# Mutating a minibinder against a STAS/SEC14 domain-containing protein

The target is a STAS/SEC14 domain-containing protein from Cytophagales.

Target sequence: MHQHKNLPIYRKGEEIYHLTSCIVELVPEEDIMLQHIREFMLQDAALLTVKVAGAAGADLYSIRMENAVLIRKAARDLLTNCTALKLYGFQDTTYLPLLRHAIEEYRLLFLEWVAGFDPWNYVWDDWGLFNPPGASEQEDGDL

Starting binder sequence: QKKSGFSSSMFKILLKALEKYKKKNGDDDDFDIDDYSEDELYEKIKKPLGSKEFLDLAVEVLNQ

Here is the predicted structure of the unmutated complex.
């Protein structure tokens, strides 16, 4: 059962993906630069649900945080590429505020979602990035 | 946190646009958002979202 699909952040991610897809479909096929920006935006928008699913399936704090960091990058890149569409002459810029509005709503849900990650459900991260506060190397697996 | 002042939630904006879209295109005027689950409403939005007509309505609602 895919319980993560009921999460508000996952539903907002679906909304953003569909908005992104519909807006970038308006990019003219002959415009090579805009088509590259379209491809990047679709890849980033897809991460806003895929990485929520990845975090939900893992349960471990470090894996959840790794997925969250990838989401943050994707969402920020999506915003940057809205600006890039304008810069490179995309004509239908009046629709971009819809996407920006949805991304801001996603960001607020993201803050609540990350705050709910369980810091007690972890394994030690040898790379030092995703250890929750108070984590100890001696608590993973060797007991 | 509950997020949605009615005017600030994108989902509610898209639902309002969907109501306008259905009336404008001659769909049954007894369409009522309250008759459908959230999942059903997301599915109903997906189809028209691919048209400039719907996107224009969504922008109109956003700017109110």
């Amino acid at each position: 059962m895919h319980q993560h699909k009921n999460l508000p952040i996952y539903r907002k991610g679906e909304e953003i993906y569909h908005l992104t897809s519909c807006i970038v479909e308006l990019v003219p096929e002959e415009d090579i630069m805009l088509q590259h920006i379209r491809e990047f935006m679709l890849q980033d928008a897809a991460l806003l649900t895929v990485k929520v699913a990845g975090a939900a399936g893992a349960d471990l704090y470090s894996i959840r945080m790794e997925n969250a960091v990838l989401i943050r990058k994707a969402a920020r890149d999506l915003l940057t590429n809205c600006t890039a569409l304008k810069l490179y002459g995309f004509q239908d810029t009046t629709y971009l505020p819809l996407l920006r509005h949805a991304i801001e709503e996603y960001r607020l849900l993201f803050l609540e979602w990350v705050a709910g990650f369980d810091p007690w459900n972890y394994v030690w991260d040898d790379w030092g990035l995703f250890n929750p506060p108070g984590a100890s190397e001696q608590e993973d697996g060797d007991l | 946190q509950k997020k949605s002042g009615f005017s600030s939630s994108m989902f509610k904006i898209l639902l309002k646009a969907l109501e306008k879209y259905k009336k404008k295109n001659g769909d049954d005027d007894d369409f009522d958002i309250d008759d459908y689950s959230e999942d059903e409403l997301y599915e109903k939005i997906k189809k028209p979202l691919g048209s400039k007509e719907f996107l224009d309505l969504a922008v109109e609602v956003l700017n109110q």

All structures and binding outcomes here are computational predictions, and none has been measured.

## Mutant 1

In the starting design, the first reference, binder Phe11 grazes target Lys12 and Glu15, and Leu14, also in helix 2, rests against Glu15. What do Phe11→Lys and Leu14→Ile do?

Prediction: The pair is strongly disfavored by the calculation, and the reference stays. The mutant cannot be placed reliably on the target, so there are no new contacts to explain the loss or single out either mutation.

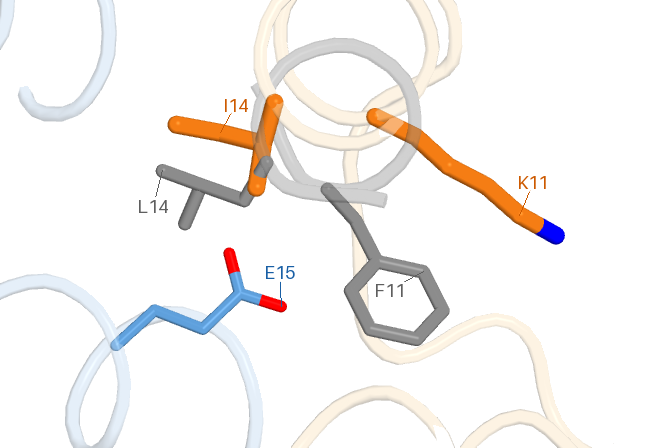
Phe11→Lys and Leu14→Ile near target Glu15, with old side chains in gray, new ones in orange and target residues in blue. Each close-up shows one of several predicted models, with close polar atoms joined by dashes; the discussion ignores those that don't recur across predictions.

## Mutant 2

Binder Ser8, in a loop, makes a backbone hydrogen bond to target His101. How does Ser8→Met fare?

Prediction: It outperforms the starting design in silico and becomes the reference. Met8 makes the same backbone hydrogen bond, so the contacts leave the gain unexplained.

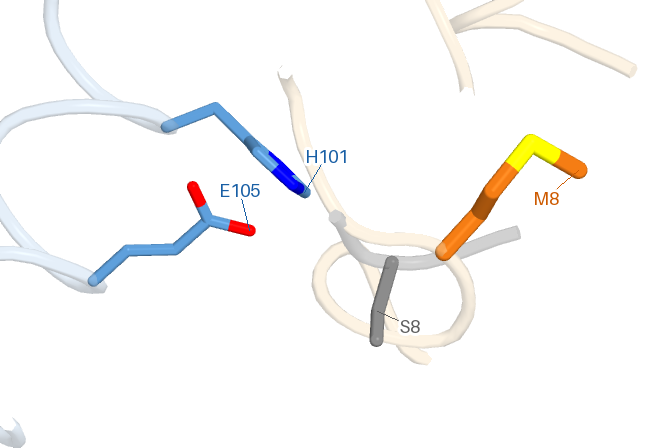
Ser8→Met beside target His101 and Glu105.

## Mutant 3

Binder loop residue Ser9 brushes target His101 and Glu105. Binder Met10, in helix 2, lies against target Glu15, Leu98, His101 and Ala102, with a backbone hydrogen bond to Glu105. What follows from Ser9→Thr with Met10→Leu?

Prediction: The pair is computed to be favorable, and both mutations carry forward. Thr9 settles against Glu105, while Leu10 keeps the backbone bond and contacts target Leu19, Leu98 and Ala102. Elsewhere, binder Glu38 regains its original salt bridge with target Arg11, and binder Tyr42 hydrogen-bonds to the backbone of target Glu14. Branched leucine may suit its hydrophobic neighbors, and threonine's extra methyl may improve packing, but their contributions cannot be separated.

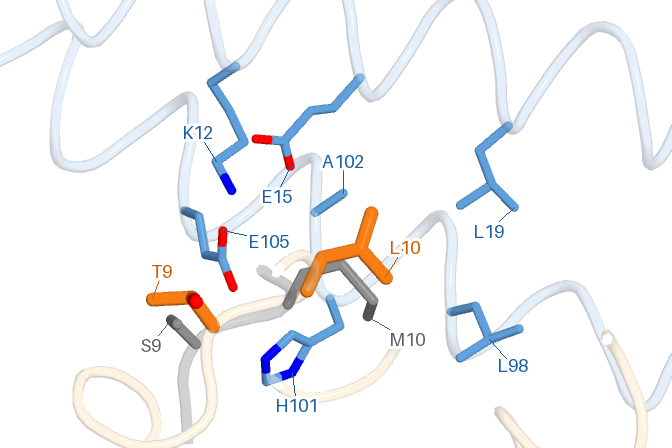
Ser9→Thr and Met10→Leu among target residues including Leu19, Leu98, Ala102 and Glu105.

## Mutant 4

Gln1, at the binder's N-terminus, has no lasting contact with the target. Does Gln1→Met matter?

Prediction: The calculation finds little difference, and the mutation is not kept. Methionine also stays clear of the target, which probably explains the result.

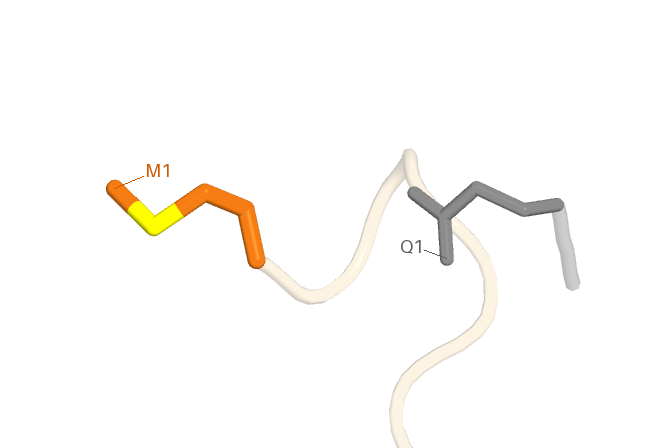
Gln1→Met, with the old binder laid onto the new pose and no target residue close enough to draw.

## Mutant 5

In binder helix 3, Glu38 forms a salt bridge with target Arg11, and Leu49 nestles against target His18, Leu19 and Cys22. What is the effect of Glu38→Gln with Leu49→Phe?

Prediction: A large predicted loss leaves the reference in place. Gln38 has no stable target partner, and Phe49 only skims His18 and Cys22. Binder Phe6, Thr9 and Leu10 also lose their respective contacts with target Leu108, Glu105 and Leu98. The missing charge, a ring that fits poorly in leucine's place, or both could be responsible.

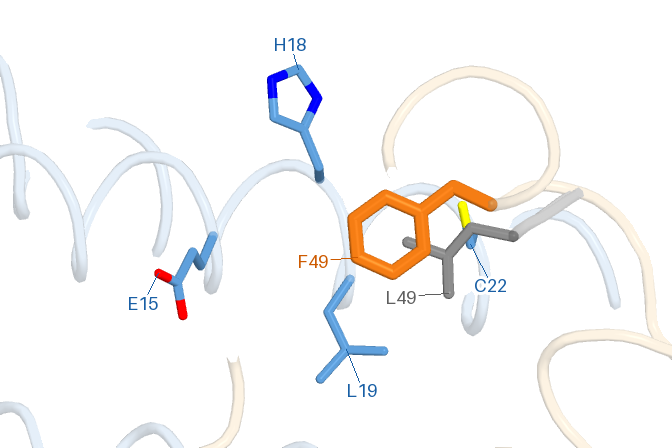
Leu49→Phe with target Glu15, His18, Leu19 and Cys22.

## Mutant 6

Leu62, in binder helix 4, sits against target Pro97, Leu98 and His101. What happens with Leu62→Tyr?

Prediction: This mutant underperforms in silico and is set aside. Tyr62 touches the same residues, but binder Ala58 parts from target Leu98 and binder Phe6 from target Leu108. Binder Tyr42 trades its hydrogen bond to the backbone of target Glu14 for one to Glu15. Making room for the larger ring may disturb the fit elsewhere.

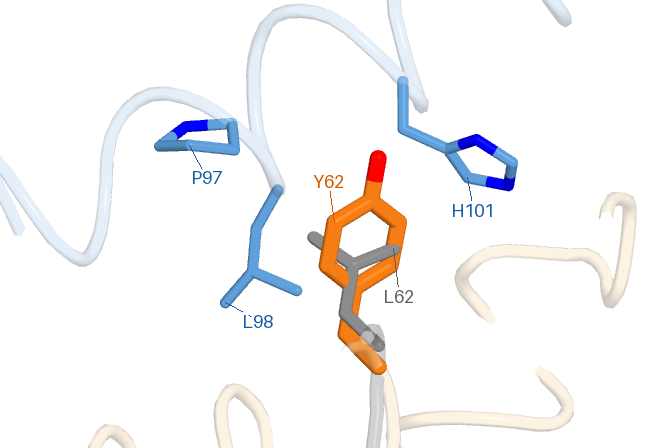
Leu62→Tyr against target Pro97, Leu98 and His101.

## Mutant 7

Tyr21, in binder helix 2, makes no persistent target contact. What comes of removing its hydroxyl through Tyr21→Phe?

Prediction: The mutation is predicted to be harmless, but it brings no gain and is not adopted. Phe21 remains off the interface. Binder Phe6 loses its contact with target Leu108, which suggests that this contact counts for little.

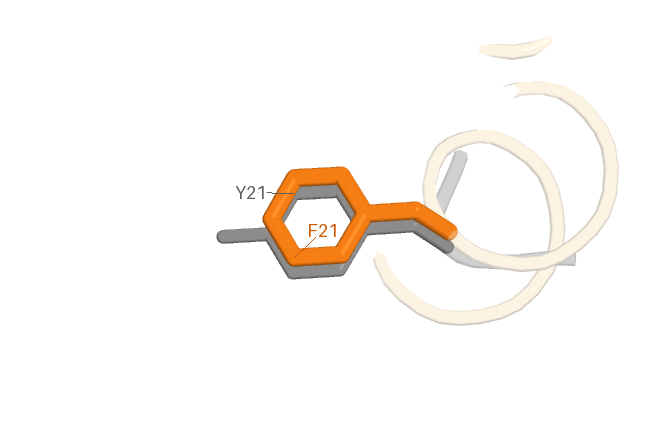
Tyr21→Phe, with no target residue near enough to show.

## Mutant 8

Binder Phe6, in helix 1, leans on target Leu108. Binder Tyr42, in helix 3, touches target Glu15 and hydrogen-bonds to the backbone of Glu14. How do Phe6→Arg and Tyr42→Trp perform together?

Prediction: The calculation favors them, and this mutant becomes the reference. Arg6 only grazes target His101. Trp42 gives up the hydrogen bond but spans target Glu15 and His18, and binder Phe11 now rests against Glu15. The broad indole ring plausibly covers this target helix better, although the gain cannot be assigned to either mutation alone.

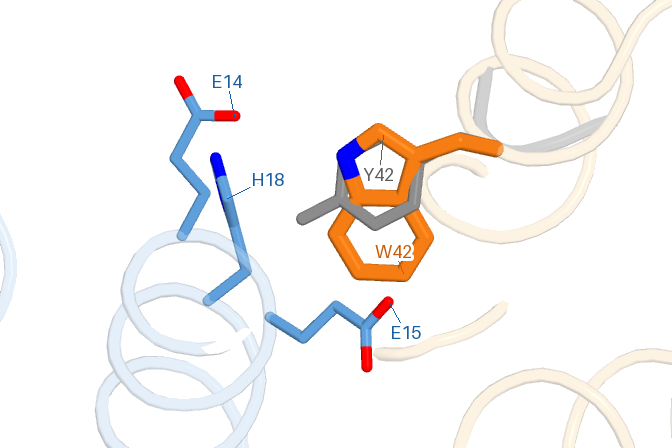
Tyr42→Trp alongside target Glu14, Glu15 and His18.

## Mutant 9

Binder Lys47, in helix 3, has no regular target partner, while Leu62 contacts target Pro97, Leu98 and His101. Where does Lys47→Glu with Leu62→Tyr leave the design?

Prediction: It comes out about level in silico, and neither mutation is retained. Glu47 does not engage the target, and Tyr62 keeps leucine's partners. No contacts are lost elsewhere this time, which may be why tyrosine is tolerated. Whether Glu47 or the updated reference makes that possible is unclear.

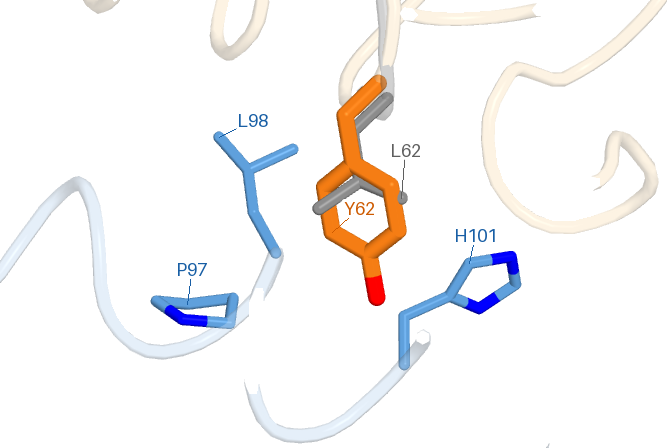
Leu62→Tyr near target Pro97, Leu98 and His101.

## Mutant 10

The binder's terminal Gln64 lacks a stable target contact, and nearby Leu62 meets target Pro97, Leu98 and His101. What if Leu62→Tyr is paired with Gln64→Ala?

Prediction: The combination is computed to be highly unfavorable and is dropped. The binder shifts on the target, and Tyr62 leaves Pro97, stays against Leu98 and His101, and hydrogen-bonds to target Glu15. Binder Met8, Thr9 and Leu10 lose their respective links to target His101, Glu105 and Leu19. Thr9 and Leu10 now meet Glu15, and Leu10 also reaches target His18. The new contacts apparently do not make up for the old arrangement.

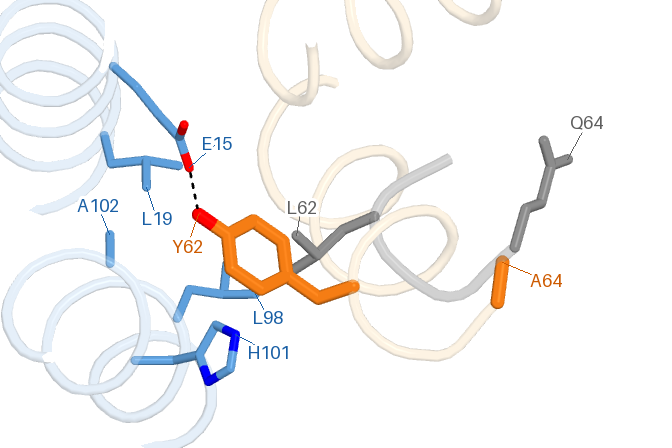
Leu62→Tyr and Gln64→Ala, with the old binder laid onto the new pose, near target Glu15, Leu19, Leu98, His101 and Ala102.

## Mutant 11

Neither Ser7 in binder helix 1 nor Lys12 in binder helix 2 consistently touches the target. What do Ser7→Asn and Lys12→Glu change?

Prediction: Computed binding hardly moves, so the reference stands. Both new side chains stay out of the interface. Binder Ile13 picks up target His101 while binder Leu10 lets go of target Leu98, changes that may offset each other.

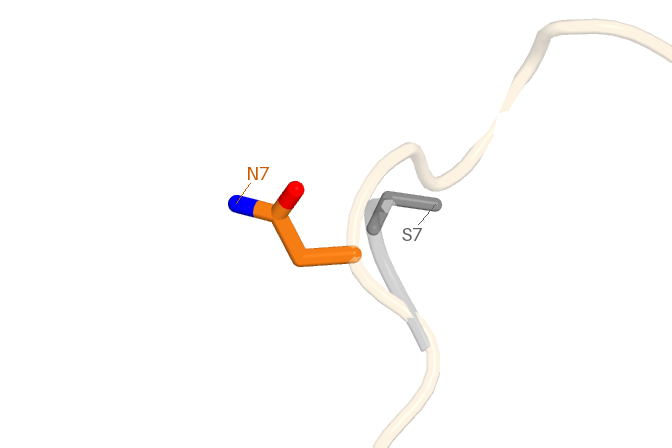
Ser7→Asn, with no target residue within drawing range.

## Mutant 12

Binder Asp29 lies in a loop without a lasting target contact, whereas Leu62 rests on target Pro97, Leu98 and His101. How does Asp29→Glu with Leu62→Tyr compare with the reference?

Prediction: It underperforms by a wide margin in silico and is discarded. Glu29 finds no partner, Tyr62 retains Leu98 and His101 but not Pro97, and binder Leu49 separates from target Leu19. Tyrosine is the likelier cause, since it sits in the interface and is unfavorable alone in mutant 6, but a contribution from Glu29 cannot be excluded.

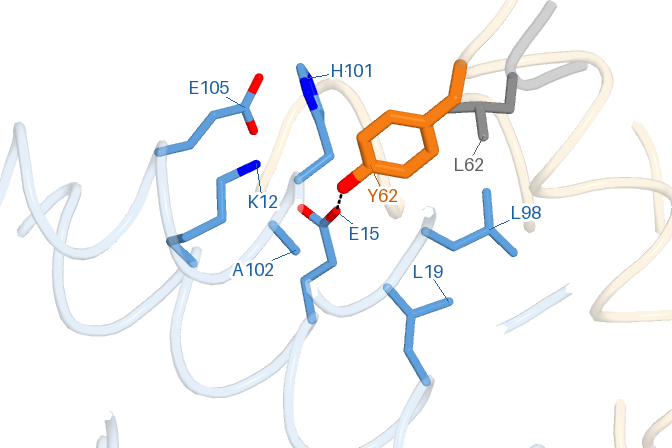
Leu62→Tyr, with the old binder laid onto the new pose, among target residues including Glu15, Leu19, Leu98 and His101.

## Mutant 13

Gly26 occupies a binder loop and does not engage the target. Does Gly26→Lys alter the outcome?

Prediction: The calculation neither favors nor disfavors it, and glycine stays. Lys26 makes no sustained target contact either, so this loop seems able to accept a long, charged side chain.

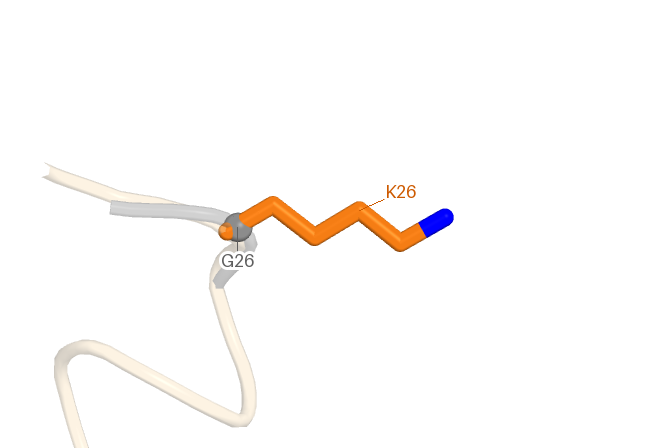
Gly26→Lys, with no target residue close enough to appear.

## Mutant 14

Lys52, in binder helix 4, lies along target Leu26 and Tyr95 and forms a salt bridge with Asp92 in a target loop. What does Lys52→Phe do?

Prediction: It is predicted to be very harmful, and lysine is retained. Phe52 touches Leu26, Asp92 and Tyr95 but cannot form the salt bridge. Farther away, binder Leu10 loses target Leu98, binder Phe11 loses target Glu15, and binder Glu38 no longer pairs with target Arg11. Lysine probably suits this mixed surface because its hydrocarbon stem provides packing while its charged tip complements the aspartate. Phenylalanine offers only the packing.

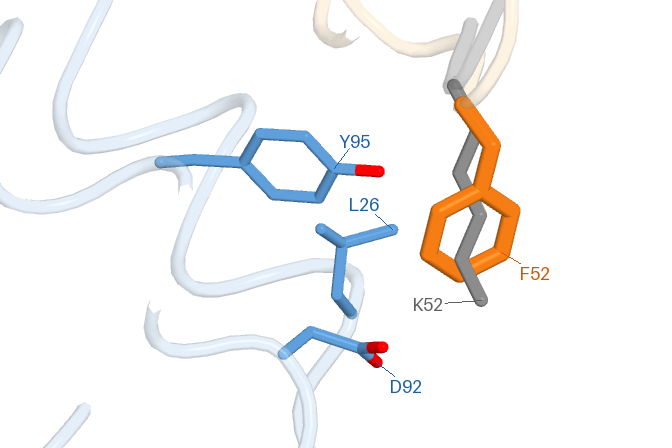
Lys52→Phe with target Leu26, Asp92 and Tyr95.

## Mutant 15

Binder Gln1 still has no stable target contact. How does Gln1→Met fare now that the reference carries Arg6 and Trp42?

Prediction: Again there is no appreciable predicted gain or loss, and the reference is unchanged. Met1 remains unengaged, consistent with a terminus that contributes little to the interface.

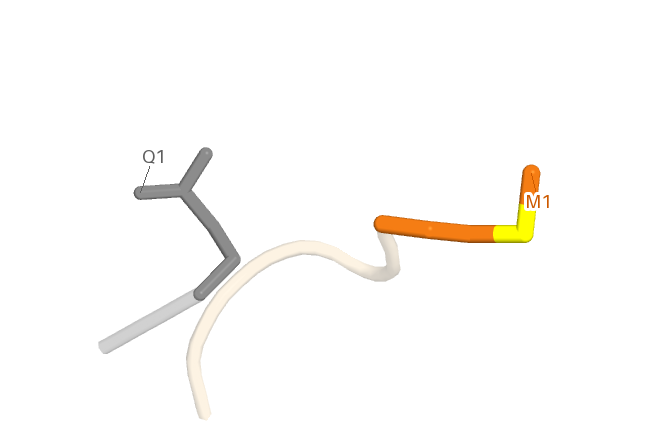
Gln1→Met, with the old binder superimposed on the new pose and no target residue near enough to draw.

## Mutant 16

Lys16, in binder helix 2, has no enduring contact with the target. What results from reversing its charge with Lys16→Glu?

Prediction: The reversal is computed to be roughly neutral and is not carried forward. Glu16 likewise has no target partner, so the sign of the charge probably matters little here.

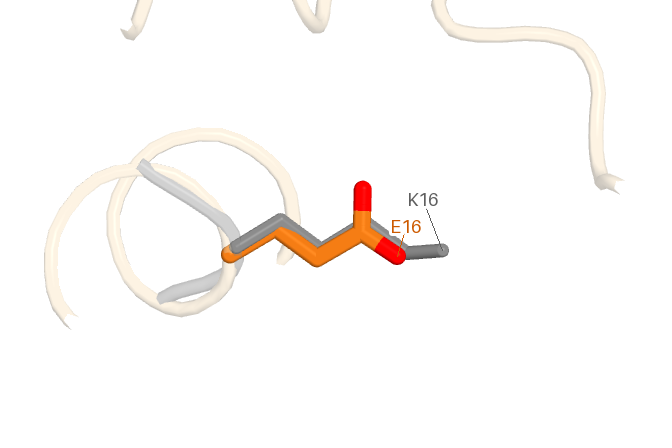
Lys16→Glu, with the target too distant for any residue to be drawn.

## Mutant 17

In the binder's loops, Thr9 rests against target Glu105, and Gly50 lightly touches target Cys22. What happens with Thr9→Ser and Gly50→Pro?

Prediction: The result is a predicted loss, and the reference holds. Ser9 only brushes target Lys12, His101 and Glu105, and Pro50 has no stable contact. Binder Leu49 loses target His18 and Leu19, and binder Leu10 exchanges target Leu98 for Glu15. Binder Trp42 does reach target Glu14, and binder Ser51 gains a hydrogen bond to target Glu25. Proline may constrain the backbone beside Leu49, and serine lacks threonine's methyl, so either mutation could contribute.

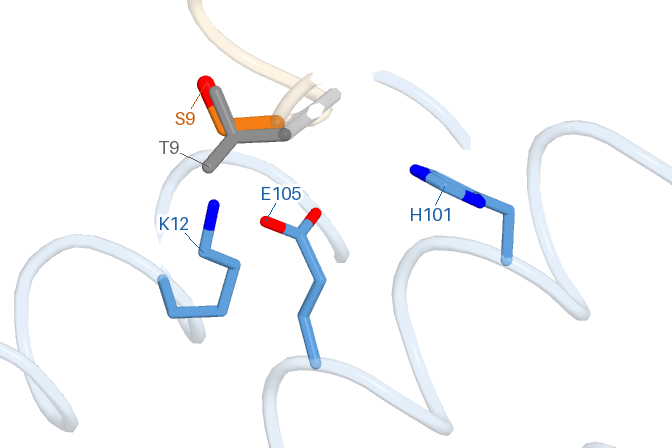
Thr9→Ser near target Lys12, His101 and Glu105.

## Mutant 18

Binder Leu49 contacts target His18, Leu19 and Cys22, and binder Leu62 contacts target Pro97, Leu98 and His101. What is the verdict on Leu49→Glu with Leu62→Tyr?

Prediction: The calculation disfavors the pair, and both leucines stay. Tyr62 keeps the same partners, but Glu49 disengages from the target. Binder Phe11, Glu38 and Lys52 lose target Glu15, Arg11 and Leu26, respectively, while binder Leu10, Ile13 and Trp42 gain target Glu15, Leu98 and Glu14. A carboxylate is probably ill suited to the largely nonpolar patch at position 49, though its effect is not separated from tyrosine's.

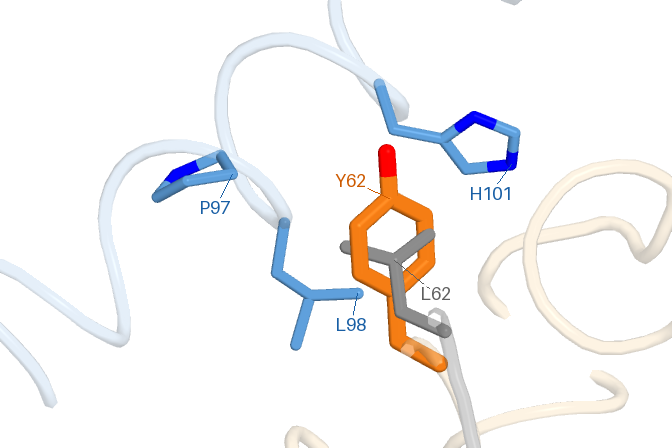
Leu62→Tyr beside target Pro97, Leu98 and His101.

## Mutant 19

Binder Thr9 touches target Glu105, and binder Leu10 sits among target Leu19, Leu98 and Ala102 with a backbone hydrogen bond to Glu105. How do Thr9→Lys and Leu10→Tyr fare?

Prediction: They bring a large predicted loss and are not kept. Lys9 lies against target His101, Tyr10 adds His101 and Glu105 to leucine's packing partners, and both make backbone hydrogen bonds to Glu105. Binder Lys46 gains a backbone bond to target His18. However, binder Met8 loses its bond to His101, binder Phe11 leaves target Glu15, and the salt bridge from binder Glu38 to target Arg11 breaks. The bulkier residues may win local contacts at the expense of the wider fit.

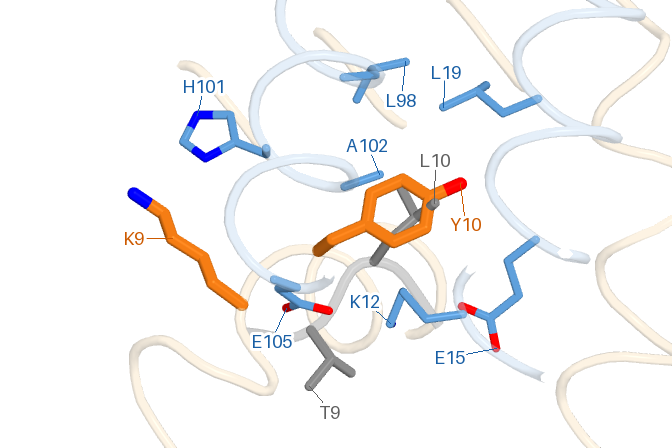
Thr9→Lys and Leu10→Tyr among target residues including Leu19, Leu98, His101, Ala102 and Glu105.

## What does this target want from a binder?

The best design overall is mutant 8, which far outperforms the starting design in silico. It carries Phe6→Arg, Ser8→Met, Ser9→Thr, Met10→Leu and Tyr42→Trp, and its interface is predicted with confidence.

Final binder sequence: QKKSGRSMTLFKILLKALEKYKKKNGDDDDFDIDDYSEDELWEKIKKPLGSKEFLDLAVEVLNQ

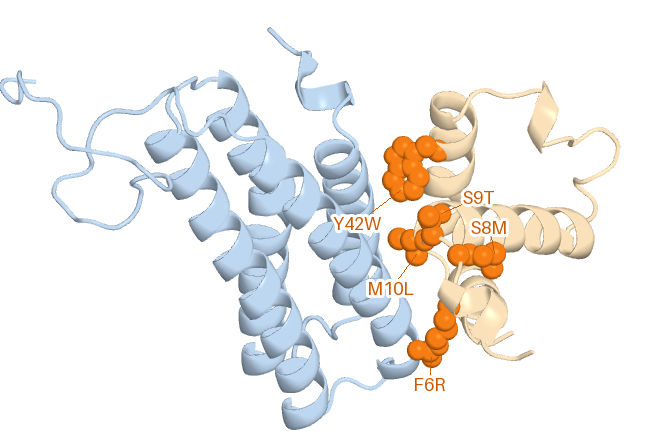
The whole final complex, with the target in pale blue, the binder in pale orange and side chains that differ from the start as orange spheres.

The predictions favor medium-sized aliphatic side chains against the target's helices. Binder Leu10 meets target Leu19, Leu98 and Ala102, binder Leu49 meets target His18, Leu19 and Cys22, and binder Leu62 meets target Pro97, Leu98 and His101. Binder Leu55, Asp56, Ala58 and Val59 extend the modelled interface over target Tyr95 and Leu98, although no mutant tests them.

Around this core, the calculation favors complementary charges: lysine at binder position 52 for target Asp92 and, less directly tested, acids at positions 38 and 39 for target Arg11. It also prefers methionine at position 8, for reasons the contacts do not reveal. Binder Thr9 against target Glu105 and binder Trp42 across target Glu15 and His18 both belong to favored pairs of mutations, so their individual worth is uncertain.

The predictions argue against removing the salt bridges or replacing the core leucines with aromatic rings. Tyr62 is neutral at best, and the mutants carrying Tyr10 or Phe49 are strongly disfavored, though each includes another mutation. The same caveat applies to the predicted losses with Glu49 and Pro50. Mutants that alter only residues outside the interface leave computed binding about where it is.